User: The target is an anti-sigma factor antagonist from Bacteria candidate phyla.

Target sequence: MSTQLSIAFGESPDPAVKVVTLTGEMDEISLETLKNQMDPVLNDSAIKAVIFDLQNLSFINSKGIGYLVAVHTHLAKDHRKLLLARAQEAVMDVISLVGLTSIIPHFESPEKAFQGAL

Starting nanobody, numbered sequentially: QVQLQESGGGLVQAGGSLRLSCTASGRTYIIQSWGWFRQAPGKDREFVAAIIWIGGSTDNAGSVKGRFTISRDNAKNTVYLQMNSLKPEDTAVYYCAATNYNDIREESSARYWGQGTQVTVSS

In silico complex, binder last:
């Protein structure tokens, strides 16, 4: 099946913290667009933290989970952070079941995630 | 669905100690943070202590700092509140709370609540 993922950069009080809103579904097909748009952000040493706002993410599979781990690992090498916000119940259930929240924190809102990034 | 059950409440003399327990059942893997709240007669429910975020970071309300300690046993899906140097003003119903967020210091962030356990501190 064809899947769609829209990526938007949100407002942030600090240019070193990038808020990225993900809308749609996250799987091996849709990840190509996400990777291409995220590569400049992840390789910019001025960006100290990335917040994925998951409010509009309806689905994530094992490939999507693998990408979140890869982003976390890449950022952690330079003591930079990946934080999550507002995951829907189904996505949150998957993320929690596989133990991802033991290494990537999840917040009630992008604003609270921003406070956690400082 | 997550269910929380408190235990360990009771009557204790001022200066004494008591340990509360809270055990989770159901979809316990969703829990990211745990907290204790309390409600004295005629007062609003107030924050007491939390285990916040990965690694067991803790925080306490100022009124119980140095006297109460929150701790966690992941294998048992259980958190504890060790209450030392108890005072009559600690008399309250104590509630266990849990959430799928990295912070539970605000009552509004709690998603799951126990039914409460009474702690009475006599002078």
């Amino acid at each position: 099946m064809s899947t769609q993922l829209s990526i938007a950069f949100g407002e942030s009080p600090d240019p070193a913290v990038k808020v990225v809103t993900l809308t749609g579904e996250m799987d091996e097909i849709s990840l190509e667009t996400l990777k291409n748009q995220m590569d400049p952000v992840l390789n910019d040493s001025a960006i100290k933290a990335v917040i994925f706002d998951l409010q509009n993410l309806s689905f994530i599979n094992s490939k999507g989970i693998g990408y979140l781990v890869a982003v976390h690992t890449h950022l952690a090498k330079d003591h930079r952070k990946l934080l999550l916000a507002r995951a829907q119940e189904a996505v949150m259930d998957v993320i929690s079941l596989v133990g991802l929240t033991s290494i990537i924190p999840h917040f009630e809102s992008p604003e609270k995630a921003f406070q956690g990034a400082l | 669905q997550v269910q929380l059950q408190e235990s360990g409440g009771g009557l204790v003399q001022a200066g004494g100690s008591l340990r509360l327990s809270c055990t989770a059942s159901g979809r316990t893997y969703i829990i990211q943070s745990w907290g204790w709240f309390r409600q004295a007669p005629g007062k609003d429910r107030e924050f007491v202590a939390a285990i916040i975020w990965i690694g067991g970071s803790t925080d306490n309300a100022g009124s119980v700092k140095g006297r109460f300690t929150i701790s966690r046993d992941n294998a048992k899906n259980t958190v504890y509140l060790q209450m030392n140097s108890l005072k009559p003003e600690d008399t309250a119903v104590y509630y266990c709370a849990a959430t799928n967020y990295n912070d539970i210091r605000e009552e509004s962030s709690a998603r799951y609540w126990g039914q409460g356990t009474q702690v009475t501190v006599s002078s």

All structures and outcomes here are computed predictions, not laboratory measurements.

Is the Asn100Phe candidate predicted to bind more strongly?

Advisor: Yes, it appears to. In CDR3, Asn100 offers only a backbone hydrogen bond to the target's His106. Phenylalanine keeps that bond and rests against His106, Glu89 and Met92, probably filling space that asparagine leaves open. The binder's Tyr112 also gains a hydrogen bond to Glu89. This candidate becomes the reference.

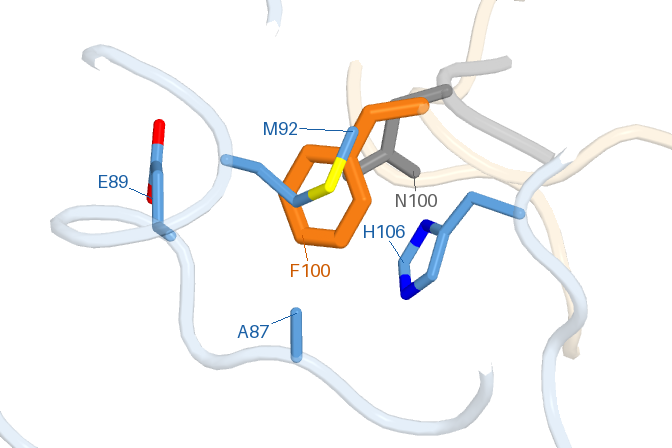
Asn100Phe near Glu89, Met92 and His106, with the old side chain gray, the new one orange and target residues blue. The close-ups each come from a single predicted structure, whose polar contacts are dashed; a bond that most other predictions lack is treated as absent in the text.

User: How would Phe100Thr change the interaction?

Advisor: It would be expected to weaken it. The backbone bond to the target's His106 survives, but the ring's contacts disappear, along with the binder's Tyr112 hydrogen bond. Like asparagine, threonine seems too small to reach across this surface, so Phe100 stays.

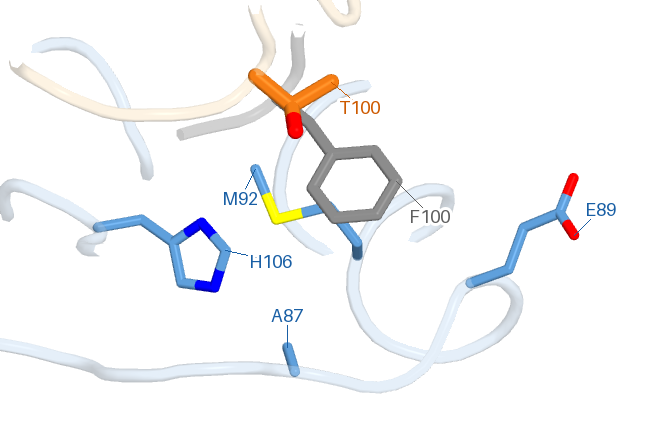
Phe100Thr near the target's Glu89, Met92 and His106.

User: How does binding shift, if at all, with Arg27Thr?

Advisor: It shifts downward in the prediction. Arg27 in CDR1 forms salt bridges with Glu89 and Asp93 on a target helix. Short, neutral threonine makes no lasting contact, suggesting that this acidic patch calls for reach and positive charge.

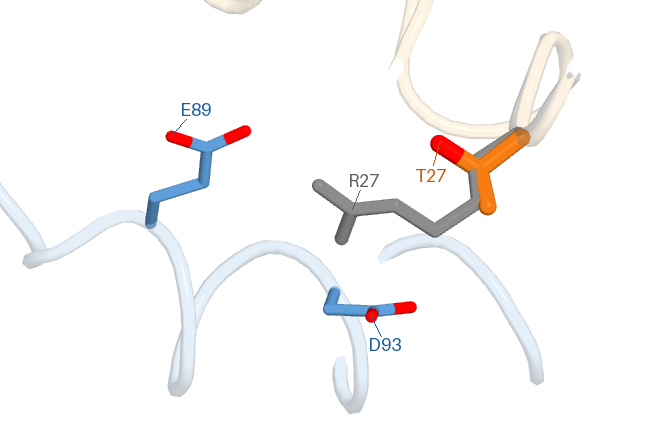
Arg27Thr near the target's Glu89 and Asp93.

User: Does Ser109Arg outperform the reference?

Advisor: No, it is predicted to bind far more weakly. Ser109 in CDR3 hydrogen-bonds to the target's Glu108. Arginine forms a salt bridge there, but also brings positive charge close to the target's Lys112, which loses its bridge to the binder's Glu106. That disruption plausibly outweighs both the new bridge and the hydrogen bonds gained by the binder's Tyr29 and Gln32.

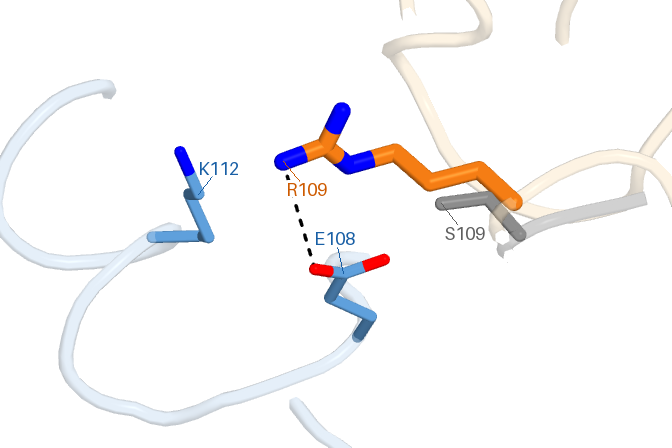
Ser109Arg near the target's Glu108 and Lys112.

User: Is Trp53Arg predicted to bind more tightly?

Advisor: Yes, it appears to. Trp53 in CDR2 lies against the target's Ser102, while arginine touches Thr101 as well. The binder's Tyr29 gains a backbone hydrogen bond to Thr101, and its Gln32 bonds to the target backbone at Thr101 and Ile104. A flexible side chain may let the loops settle closer, although Ser109Arg shows that these bonds alone guarantee nothing. The new reference carries Phe100 and Arg53.

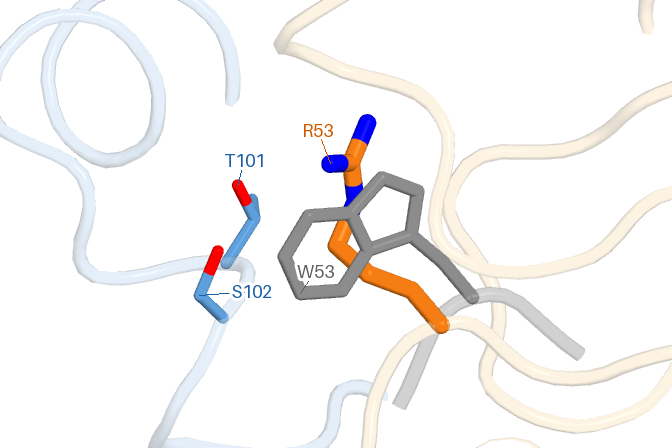
Trp53Arg near the target's Thr101 and Ser102.

User: What would Arg111Tyr do to the interaction?

Advisor: It would weaken it greatly, by prediction. Arg111 in CDR3 forms a salt bridge with the target's Glu89. Tyrosine still reaches that residue, but a neutral hydrogen bond seems a poor substitute for the charge pair.

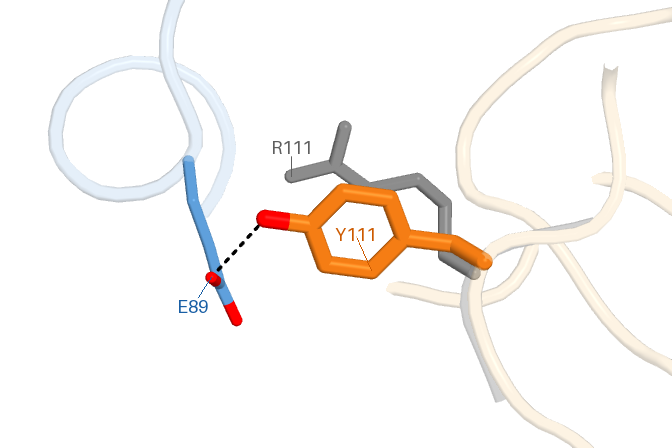
Arg111Tyr near the target's Glu89.

User: Does binding shift with Ile54Ser?

Advisor: Predicted binding drops sharply. Ile54 in CDR2 nestles against the target from Thr101 through Pro105, where a helix gives way to a loop. Serine holds none of these contacts, and the binder's Tyr29 and Gln32 lose their backbone bonds in that stretch. Isoleucine's nonpolar bulk probably anchors the region.

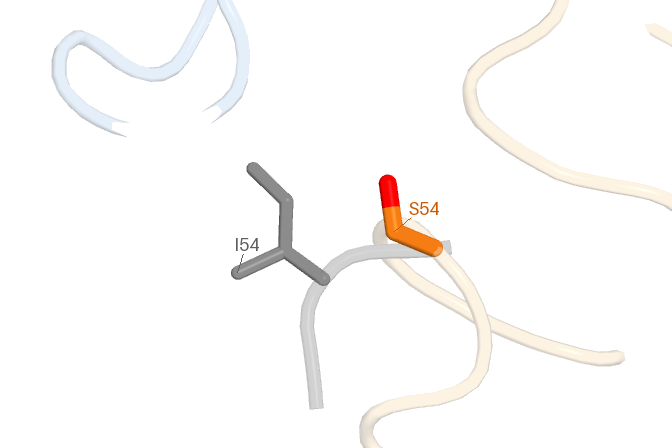
Ile54Ser, with the old binder overlaid on the new pose and no target residue near enough to draw.

User: Does Ser108Phe bind better than the reference?

Advisor: No, it underperforms in the prediction. Ser108 in CDR3 only grazes the target's Glu108, whereas phenylalanine lies against it, and the binder's Arg27 loses some contact with the target's Asp93. A nonpolar ring may be a poor neighbour for a carboxylate, but the contacts leave the cause uncertain.

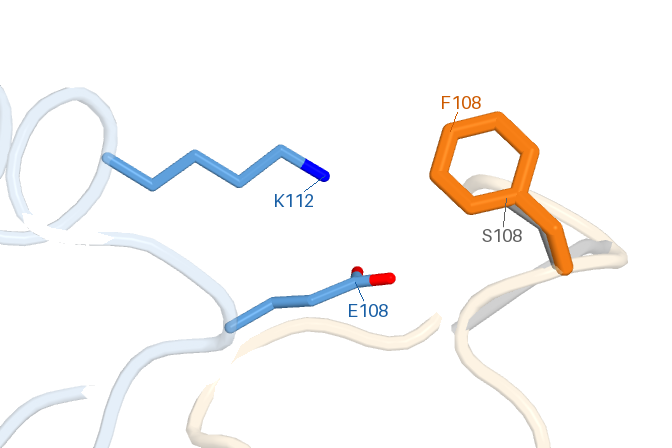
Ser108Phe near the target's Glu108 and Lys112.

User: Is stronger binding predicted for Gln32Tyr?

Advisor: No, it appears much weaker. Gln32 in CDR1 hydrogen-bonds to the target backbone at Thr101, Ile104 and His106, and also touches Pro105. Tyrosine merely leans on Thr101, and the binder's Tyr29 loses its bond there. A rigid ring with one hydroxyl apparently cannot replace an amide that both donates and accepts hydrogen bonds.

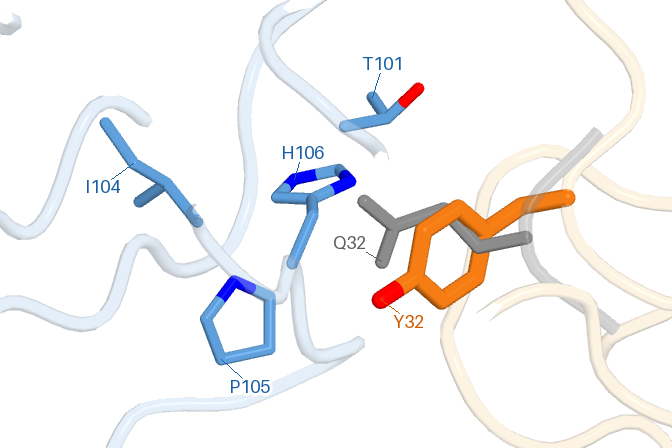
Gln32Tyr near the target's Thr101, Ile104, Pro105 and His106.

User: How would Ile54Phe affect the interaction?

Advisor: It would likely weaken it. Of isoleucine's contacts along the target's Thr101 to Pro105, phenylalanine retains only Ser102, and the binder's Tyr29 and Gln32 lose their backbone bonds with Thr101. Taken with the serine result, this suggests that the site needs a compact, branched shape as well as nonpolar character.

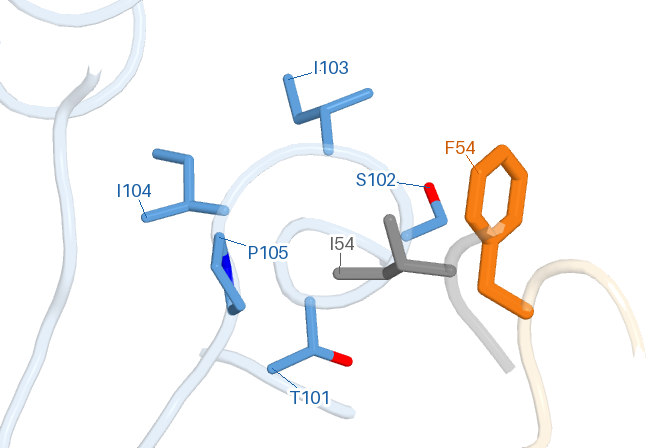
Ile54Phe near the target's stretch from Thr101 to Pro105.

User: Which way, if any, does binding move with Gln32Asn?

Advisor: It moves steeply downward in the prediction. Asparagine keeps the amide but is one carbon shorter. It hydrogen-bonds to the target's Thr101, yet glutamine's three bonds to the target backbone are gone. The position seems to need the right length together with the right chemistry.

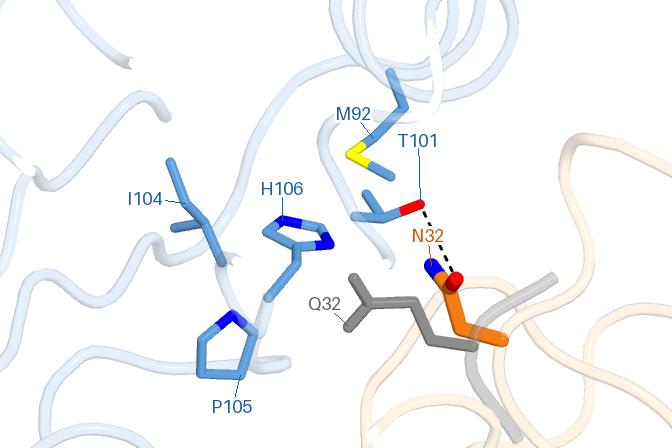
Gln32Asn near the target's Thr101, Ile104, Pro105 and His106.

User: Does Tyr101Gln outperform the reference?

Advisor: No, its predicted binding is far poorer. Tyr101 in CDR3 lies along the target's loop at His106, Phe107 and Glu108. With glutamine, the prediction settles on no reliable pose, so the new contacts cannot be described. The broad aromatic face may be needed to seat CDR3.

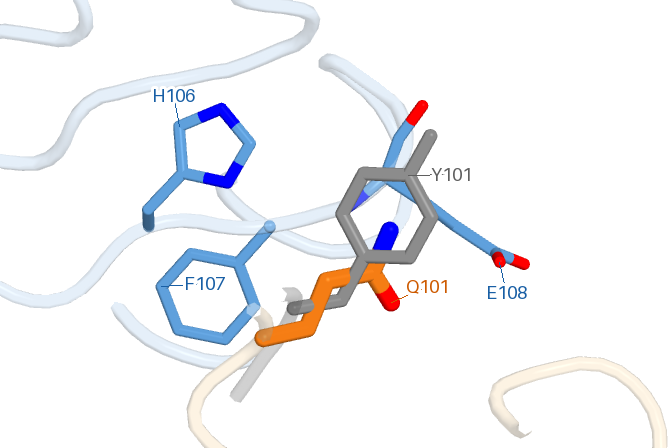
Tyr101Gln near the target's His106, Phe107 and Glu108.

User: Is Arg111Ile expected to bind more strongly?

Advisor: No, it appears to bind more weakly. The salt bridge to the target's Glu89 vanishes, and isoleucine finds no stable contact. Both neutral replacements point to a need for positive charge, though the contacts do not explain why tyrosine costs more.

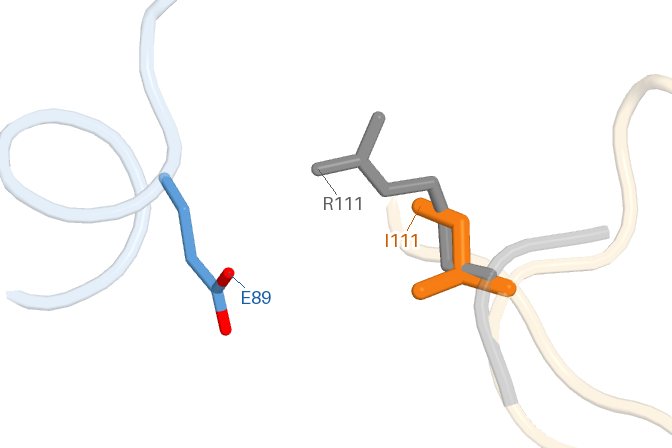
Arg111Ile near the target's Glu89.

User: How would Ser109Lys change the interaction?

Advisor: It is predicted to weaken it. Lysine trades serine's hydrogen bond for a salt bridge with the target's Glu108, with no contacts lost elsewhere, so the reason is unclear. Since arginine also falls behind, a small, neutral side chain seems to suit this spot better than a long, positive one.

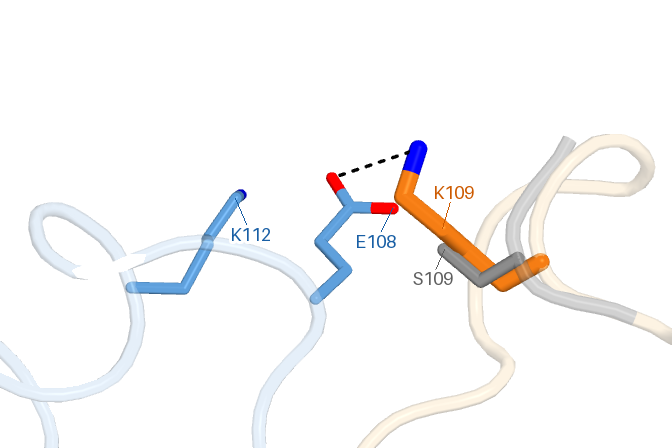
Ser109Lys near the target's Glu108 and Lys112.

User: How does binding shift, if at all, with Asn102Asp?

Advisor: The prediction shows a large fall. Asn102 in CDR3 touches the target's Pro105 and Phe107 and makes a backbone-to-backbone hydrogen bond with His106. Aspartate keeps that bond but touches only His106, and the binder's Tyr29 and Gln32 lose their backbone bonds with Thr101 and Ile104. Placing a charge against these nonpolar residues is probably costly.

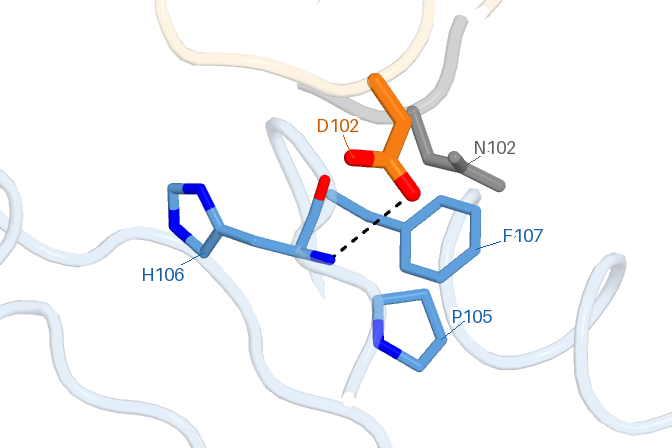
Asn102Asp near the target's Pro105, His106 and Phe107.

User: Which design is best overall, and what does this target want from a binder?

Advisor: The best carries two mutations, Asn100Phe and Trp53Arg, and is predicted to bind far better than the starting nanobody, with a confidently modelled interface.

Its sequence: QVQLQESGGGLVQAGGSLRLSCTASGRTYIIQSWGWFRQAPGKDREFVAAIIRIGGSTDNAGSVKGRFTISRDNAKNTVYLQMNSLKPEDTAVYYCAATFYNDIREESSARYWGQGTQVTVSS

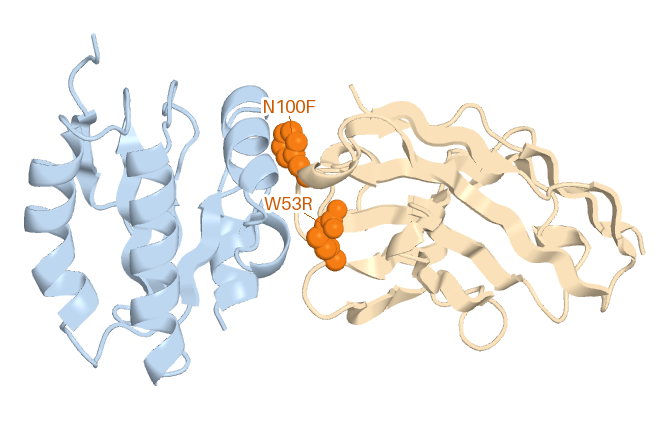
The whole final complex, with the target pale blue, the binder pale orange and the changed side chains as orange spheres.

The predictions favor a close fit along the target's Thr101 to Glu108. On the binder, that means branched, nonpolar Ile54, flexible Arg53 beside it, and Gln32, whose amide is long enough to reach the target backbone. In CDR3, they favor aromatic rings at 100 and 101 and neutral asparagine at 102.

They also favor the binder's Arg27 and Arg111 facing the target's acidic helix, where both pair with Glu89 and Arg27 also reaches Asp93. Near the target's Glu108 and Lys112, they prefer small serines at binder positions 108 and 109, with the salt bridge from the binder's Glu106 left intact.

The changes to avoid, by these predictions, are resizing binder positions 32 or 54, removing the rings at 100 or 101, neutralizing 27 or 111, and adding negative charge at 102, bulk at 108 or positive charge at 109.